The target was an Ecp2 effector protein domain-containing protein from Sordariomycetidae.

Target sequence: MHLPSTLALLASYFGLTTALHLPDGVWEGTILSNGTYSIKAADAPDSDSFLVEPTTSSTPKRSGPIAKRYVGCFGYQLDASGVDAAVVGLKNWAGSGHTLTSGDKNTFLAVSAEGMIVYYCIDAPRSSGNLDVDDVNYALAQMDATCRRYEASYFKWDGSVEIVGKGRAGDNVCV

Starting minibinder sequence: NKYKGMTKEEREKEKMKEVFDKEEDELNKIMRGIMKEMNKLFKKGSPKALKRYLELDEIYEEIDQKSLKVSEKWNAVD

The two are predicted to dock like this:
């Protein structure tokens, strides 16, 4: 096998084993009705999917008066090195504009790095969004203006299905 | 002096938050180390490596839960 998708091999070889955390990589996912994620490598659309069960159920939580209607702060610290690496990955994917389209289920693009994730979510079925580097920068700046730097958080565009967020590899995506 | 302009009460609360921040930094370092090993095992992809990956996945989750409890203490200081 030419550098095969190891997660596809994991799923096939040992039967259905659900991971708790996203390994490092650029992942496209759909959120199943039971809350489990169906994940595949973003650069290998024909690859086998694997399952991740997010275990960190967090409600946005704020120290002090902070949550604007389009920013949520989860109140815990992320690893700066991992977040910075994941941001680079999301910007590389976004480029001058990259469309993400959902089918029957909510869909996301997550970059995982060093146990941290930065993601772009289409938080509705049969919907589309386009993300570029300026959009990523804008969303991060909005989160930093409301939350602590490197705090787990998200930004949602007003009147849109589009969300950019940051968290840990086991966190719920899309809020 | 980073405490300049704070009351005594404000300074004590800030120092308490700094303790919890340091605890969270330590947990994040441990989690980062575990994830590095998990990524090596993932790339290796053998049955033995997969079994170890899933063991570390559970350990990572336990430490993540501890980190969230430290965050709750941080948020409760105010």
């Amino acid at each position: 096998m030419h550098l095969p998708s190891t997660l596809a091999l994991l799923a096939s070889y040992f039967g259905l084993t659900t991971a708790l955390h996203l390994p490092d990589g650029v992942w496209e996912g759909t959120i199943l009705s039971n809350g489990t994620y169906s994940i595949k490598a973003a650069d290998a659309p024909d690859s086998d999917s694997f399952l991740v069960e997010p275990t960190t159920s967090s409600t946005p939580k704020r120290s002090g008066p902070i949550a604007k209607r389009y920013v949520g702060c989860f109140g815990y610290q992320l690893d700066a090195s991992g977040v910075d690496a994941a941001v680079v990955g999301l910007k590389n994917w976004a480029g001058s504009g990259h469309t993400l389209t959902s089918g029957d289920k909510n869909t996301f693009l997550a970059v995982s790095a060093e146990g941290m994730i930065v993601y772009y979510c289409i938080d509705a079925p049969r919907s589309s969004g386009n993300l570029d580097v300026d959009d990523v920068n804008y969303a991060l700046a909005q989160m930093d203006a409301t939350c602590r730097r490197y705090e787990a958080s998200y930004f949602k565009w007003d009147g849109s299905v589009e969300i950019v967020g940051k968290g840990r590899a086991g966190d719920n995506v899309c809020v | 002096n980073k405490y300049k302009g704070m009351t005594k009460e404000e300074r004590e609360k800030e120092k308490m938050k700094e303790v919890f921040d340091k605890e969270e930094d330590e947990l994040n370092k441990i989690m980062r180390g575990i994830m590095k090993e998990m990524n090596k095992l993932f790339k290796k992809g053998s049955p033995k490596a997969l079994k170890r990956y899933l063991e570390l996945d559970e350990i990572y989750e336990e430490i993540d839960q501890k980190s969230l409890k430290v965050s709750e203490k941080w948020n409760a200081v105010d």

Nothing was tested at the bench, and all structures and effects on binding here are a model's predictions.

The first variant was Lys51Asn + Asp64Glu, both in the binder's second helix. Lys51 had no steady contact, while Asp64 hydrogen-bonded to the target's Thr56 and formed a salt bridge with Arg168, near the like-charged Asp171. Predicted binding was improved, and this became the parent sequence. Asn51 lay against the target's Tyr13, and Glu64 kept the old contacts while also reaching His21 and packing against Arg168. The longer acid may span this site better.

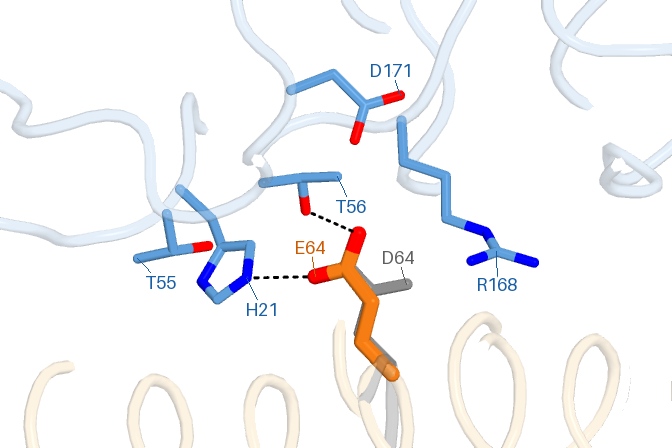
Asp64Glu near the target's His21, Thr56, Arg168 and Asp171, with the old side chain gray, the new one orange and target residues blue. Dashes in these pictures mark polar contacts in a single prediction; a bond that most other predictions lack is treated as absent in the text.

Asp57Asn + Ser67Asp altered the same helix, where Asp57 hydrogen-bonded to the target's Leu20 and His21, and Ser67 to Arg168. The variant ranked higher and was carried forward. Asn57 bonded to His21 and the Ala19 backbone, and Asp67 made a second salt bridge to Arg168. An amide can both donate and accept hydrogen bonds, which may suit an exposed loop backbone, though either change could explain the gain.

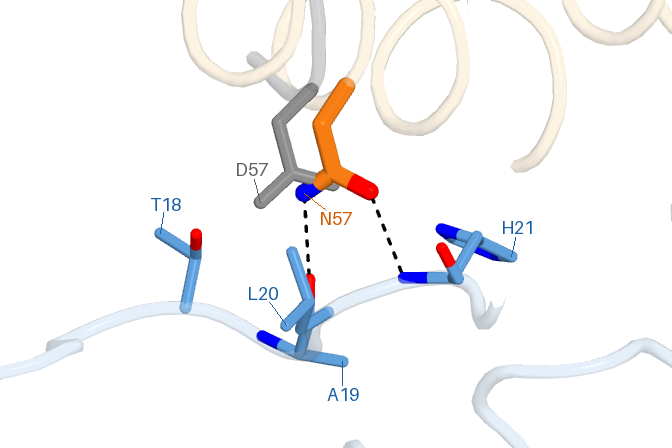
Asp57Asn beside the target's Ala19, Leu20 and His21.

Tyr60Glu + Glu64Pro replaced two binder residues that both touched the target's His21 and Arg168. Predicted binding was much weaker, and the model could not place the binder reliably. Proline probably disrupted the helix as well as removing a salt bridge, while glutamate lacked the packing surface of the tyrosine ring.

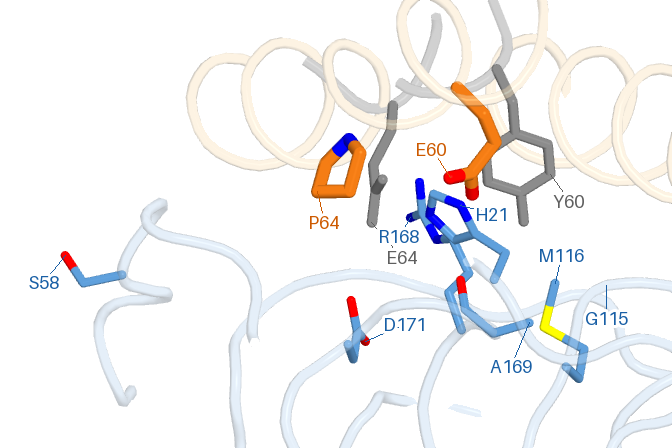
Tyr60Glu + Glu64Pro near the target's His21, Arg168 and Asp171.

In Lys43Gln + Leu50Tyr, the lysine had no lasting contact, and the leucine rested on Thr6 and Leu10 of the target's N-terminal helix. This variant ranked far lower. Gln43 also stayed clear of the target, and Tyr50 kept only Leu10, so the ring may have fitted this helix poorly.

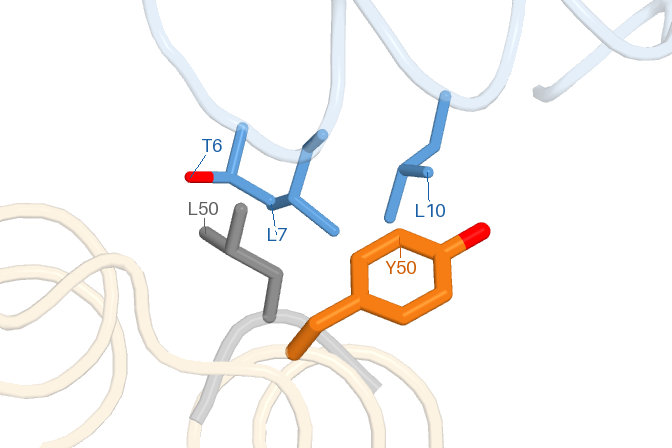
Leu50Tyr by the target's Thr6, Leu7 and Leu10.

Glu61Thr + Glu64Trp exchanged two binder acids, the first touching the target's Ala19 and His21, the second His21 and Arg168. Predicted binding was sharply reduced, and no dependable pose emerged. Tryptophan could not replace the salt bridge and may have crowded the site, and threonine was perhaps too short to reach the loop.

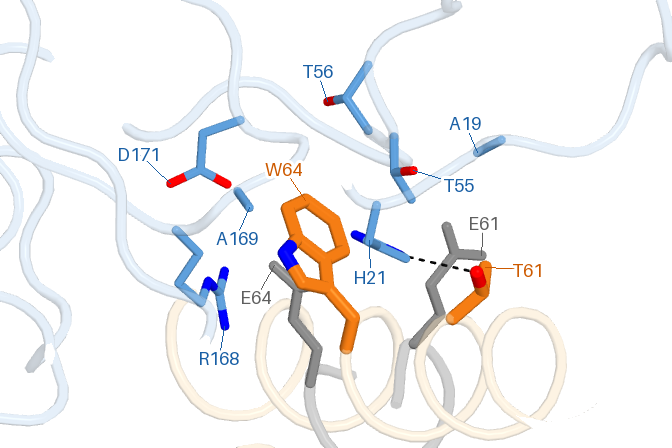
Glu61Thr + Glu64Trp near the target's Ala19, His21 and Arg168.

Leu54Ile + Ser71Thr changed residues lying against the target's Leu10 and Tyr76, respectively. The pair ranked well below the parent sequence. Ile54 shifted to Tyr13 and Phe14, Thr71 added Gly75, and the binder's Asn75 lost its hydrogen bond to that glycine. Both new side chains branch at the beta carbon, which helices tend to accommodate poorly.

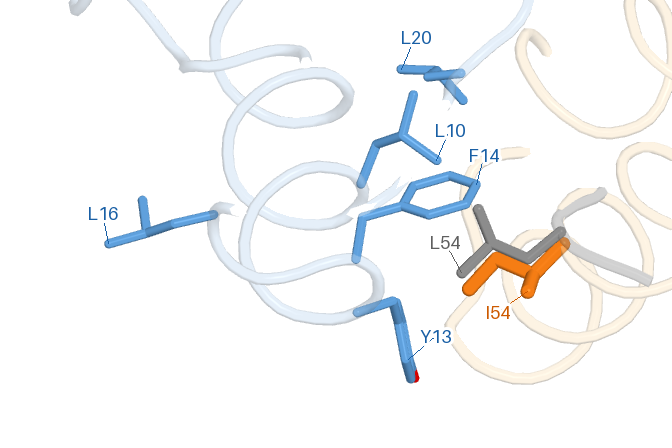
Leu54Ile among the target's Leu10, Tyr13 and Phe14.

Asn28Trp + Arg32Lys lay in the binder's first helix. Asn28 had hydrogen-bonded to the backbone of the target's Gln77, and Arg32 had paired with Asp79. Predicted binding was far weaker. Lys32 kept that salt bridge and added one to Glu114, but Trp28 traded the backbone bond for packing on Met116 and Arg168. The binder's Glu24 also lost Gln77 and Arg148, suggesting that the bulky ring displaced this part of the helix.

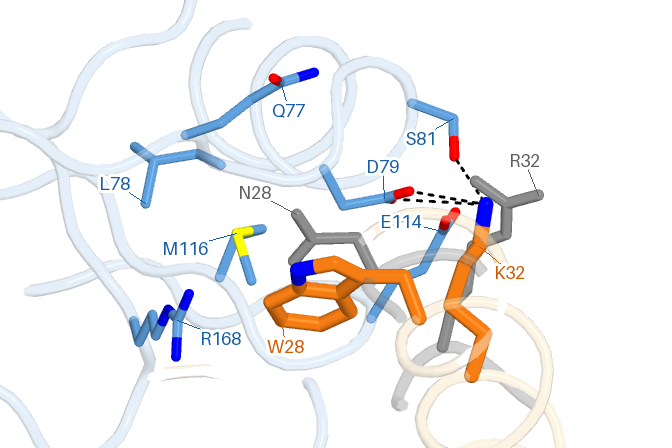
Asn28Trp + Arg32Lys near the target's Gln77, Asp79, Glu114 and Met116.

Next came Asp25Asn + Asn75Gln. Asp25 only grazed the target's Gln77, while Asn75 hydrogen-bonded to the backbones of Gly64 and Gly75. Predicted binding was essentially unchanged, and the parent sequence stayed. Asn25 remained peripheral, and Gln75 rested on the target's Lys61 and Gly75, so the backbone bonds appeared replaceable.

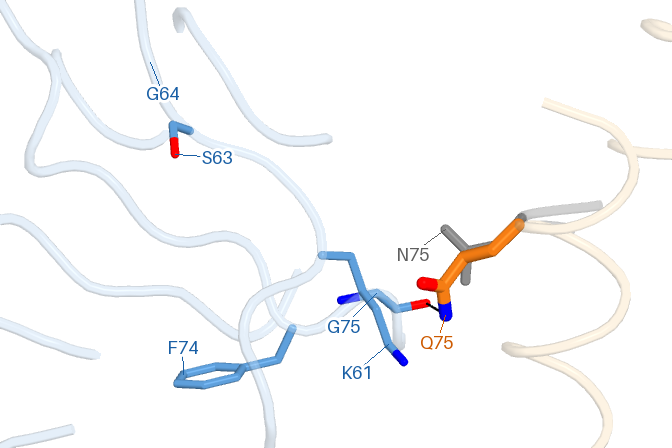
Asn75Gln near the target's Lys61, Gly64 and Gly75.

Gly45Thr + Gln65Val involved a loop glycine that brushed the target's Thr6 and a helix glutamine that brushed Ser57. The variant ranked much lower. Both new residues still made only glancing contact, so the interface did not explain the drop. The turn between the binder's helices may need glycine's flexibility, and valine is a poor helix former.

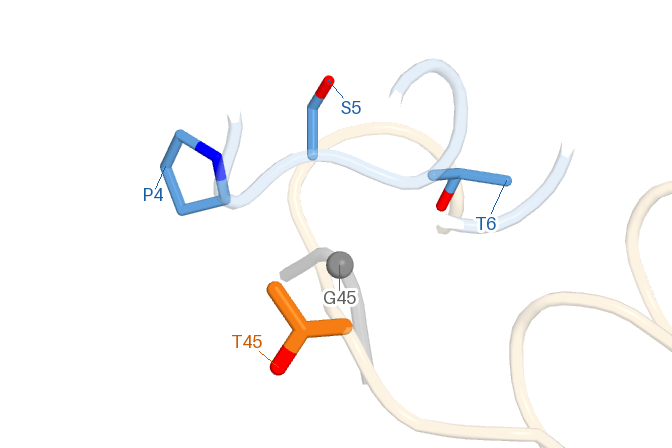
Gly45Thr beside the target's Pro4, Ser5 and Thr6.

Met31Lys + Glu64Ala altered two binder residues that packed against the target's Arg168. Predicted binding was greatly reduced. Ala64 still touched the arginine but had no salt bridge, Lys31 merely skimmed Met116, and the binder's Glu24 and Asn28 lost their bonds to Gln77. Removing an acid and adding a base beside Arg168 was probably electrostatically unfavorable.

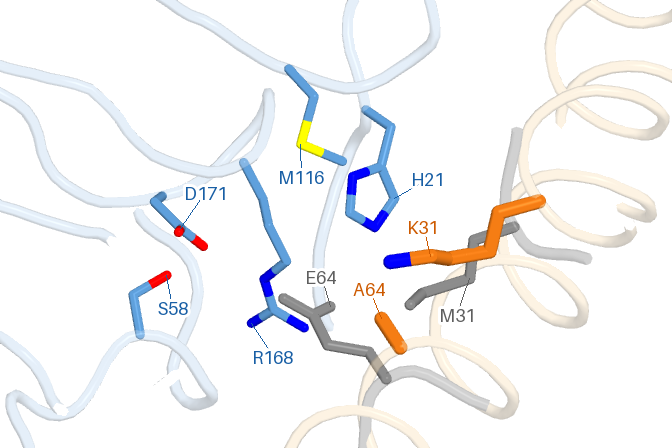
Met31Lys + Glu64Ala around the target's Met116 and Arg168.

Asn51Lys + Glu64Asp restored two starting residues. Asn51 by then had no steady contact, and Glu64 engaged the target's His21 and Arg168. Predicted binding was weaker. Lys51 found no partner, and Asp64 held the salt bridge without reaching His21. As in the first variant, the longer acid seemed preferable, although position 51 again changed alongside it.

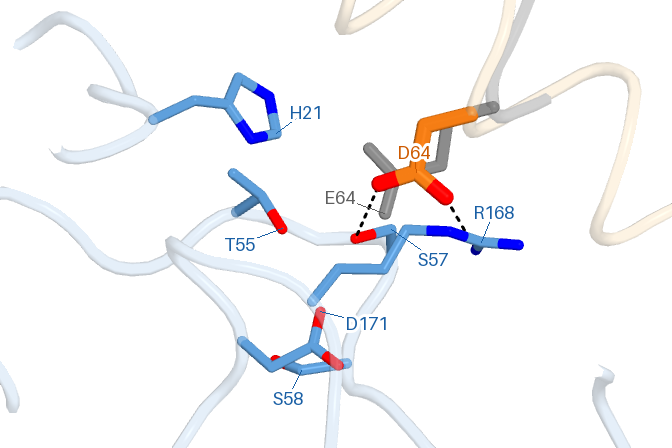
Glu64Asp near the target's His21, Arg168 and Asp171.

With Asn57Asp + Glu64Asn, the binder exchanged an amide bonded to the target's Ala19 and His21 and an acid paired with Arg168. It ranked lower than the parent sequence. Asp57 bonded to the Leu20 backbone instead of Ala19, and Asn64 made hydrogen bonds to Thr56 and Arg168. These neutral bonds may not have made up for the lost salt bridge.

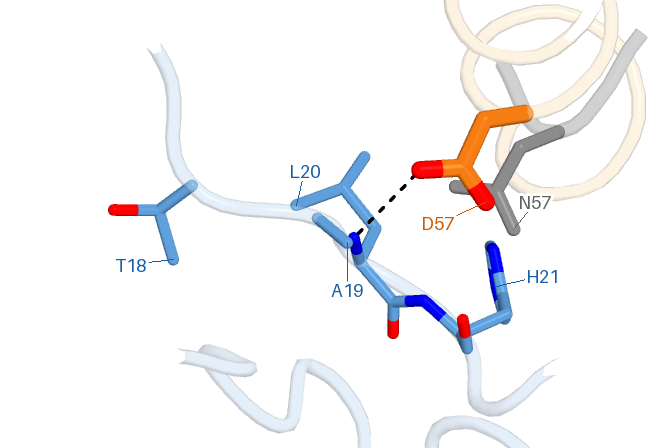
Asn57Asp beside the target's Ala19, Leu20 and His21.

Leu50Val + Glu64Leu replaced the contact with the target's Thr6 and Leu10, and again the acid facing His21 and Arg168. Predicted binding fell steeply. Val50 touched Leu9, Leu10 and Tyr13, while Leu64 lay against Ser58 and Arg168. Nonpolar packing was probably a poor substitute for charge pairing, though valine may also have weakened the helix.

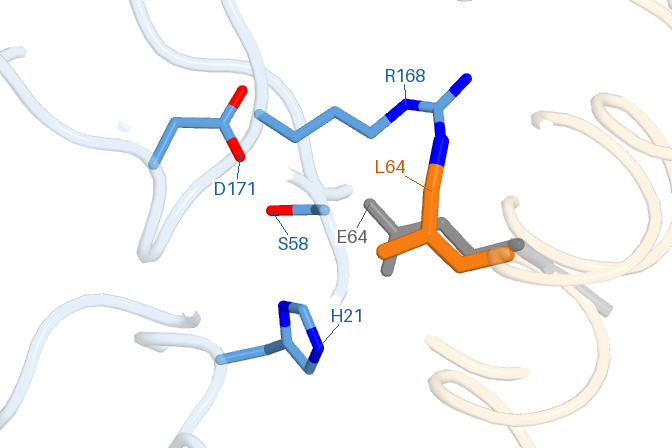
Glu64Leu near the target's His21, Ser58 and Arg168.

In Asn57Ile + Asp67Met, the old residues had supplied hydrogen bonds to the target's Ala19 and His21 and a salt bridge to Arg168. The ranking was far lower. Ile57 simply leaned on His21, and Met67 on Gln77. Neither side chain could make the former polar contacts, which likely left target groups unsatisfied.

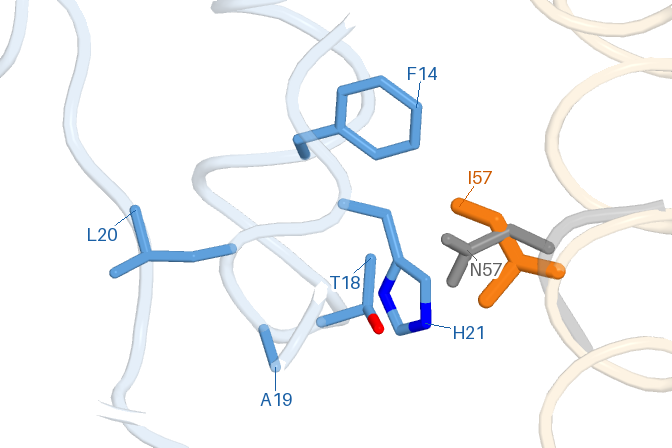
Asn57Ile by the target's Ala19, Leu20 and His21.

Lys43His + Ser71Asp changed a lysine without a steady partner and a serine set against the target's Tyr76. Predicted binding was much reduced. His43 made no lasting contact, while Asp71 bonded to the Gln77 backbone, and the binder's Glu24 and Asn28 lost their own bonds to it. The larger, charged residue may have disturbed that arrangement.

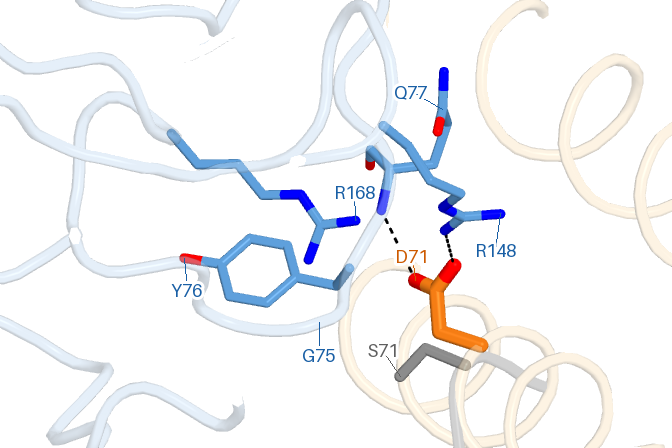
Ser71Asp near the target's Gly75, Tyr76 and Gln77.

Lys4Ala + Ser71Ala combined a change in the binder's N-terminal loop, which had no steady target contact, with another at the serine facing Tyr76. Predicted binding was stronger, and the variant became the parent sequence. Ala71 kept the Tyr76 contact, Ala4 stayed free, and the binder's Glu61 gained packing on Thr18. Given the threonine and aspartate variants, a small, helix-favoring residue may suit position 71, although Lys4Ala could have contributed.

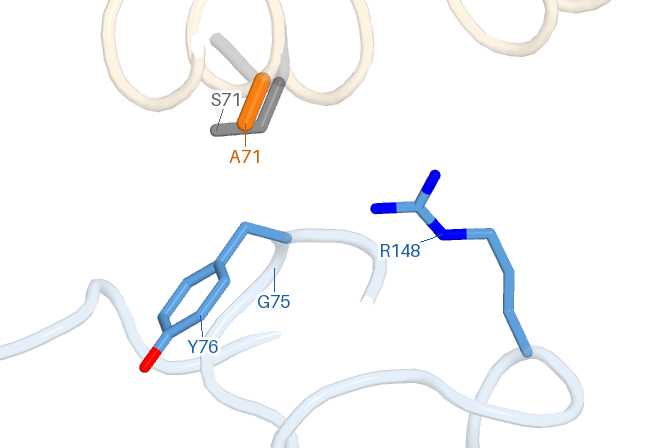
Ser71Ala beside the target's Gly75, Tyr76 and Arg148.

Glu61Met + Trp74Arg replaced an acid hydrogen-bonded to the target's Thr18, Ala19 and His21, and a ring lying on Arg148. The variant ranked about level and was not adopted. Met61 packed against His21 and Thr55, while Arg74 stayed on Arg148 despite their like charges. Long side chains may have preserved enough packing, or the two effects may have cancelled.

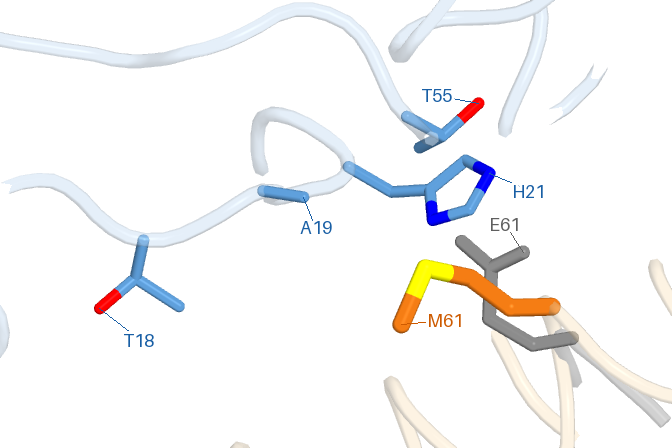
Glu61Met near the target's Thr18, His21 and Thr55.

Phe42Ser + Tyr53Ala shrank two binder aromatics. Phe42 had covered the target's Thr6, Leu7 and Pro23, and Tyr53 had touched Leu10 and Leu20 and bonded to the His21 backbone. Predicted binding was far weaker, with no reliable placement of the binder. Losing both rings probably stripped out much of the hydrophobic interface.

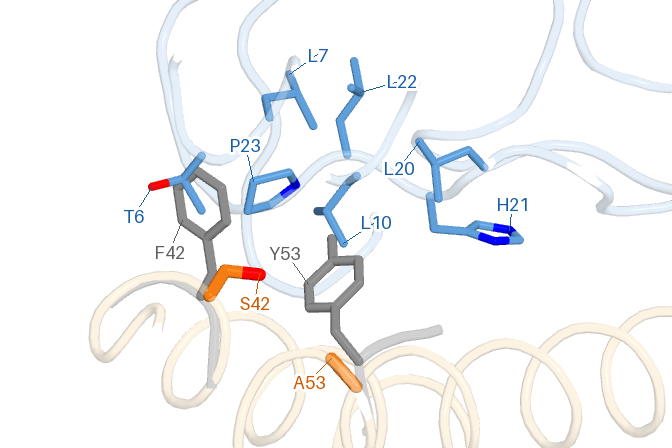
Phe42Ser + Tyr53Ala, laid onto the parent sequence's pose, near the target's Leu7, Leu10, Leu20 and Pro23.

The best design carried Lys4Ala + Lys51Asn + Asp57Asn + Asp64Glu + Ser67Asp + Ser71Ala. It ranked far higher than the start, and its interface was predicted with confidence.

Final sequence: NKYAGMTKEEREKEKMKEVFDKEEDELNKIMRGIMKEMNKLFKKGSPKALNRYLELNEIYEEIEQKDLKVAEKWNAVD

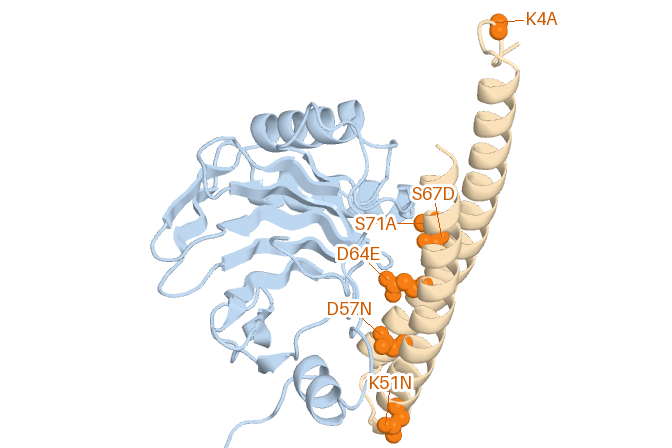
The final complex, with the target pale blue, the binder pale orange and side chains that differ from the start as orange spheres.

Since changes always came in pairs, preferences at single positions remain inferences. The predictions favor a binder that meets the target's Arg168 with acids, Glu64 and Asp67, supported by packing from Met31 and Tyr60. They favor a hydrogen-bonding residue such as Asn57 at the target's Ala19 to His21 loop, and Glu24 and Asn28 at the Gln77 backbone. The target's N-terminal helix and nearby loop appear to want the rings of Phe42 and Tyr53 with leucines at 50 and 54, while Tyr76 suits a small residue such as Ala71. Binder positions 25, 61, 74 and 75 showed some tolerance. The predictions argue against losing the charge at 64, placing nonpolar or bulky residues at the polar anchors, adding proline or beta-branched residues to the second helix, and replacing Gly45 in the turn.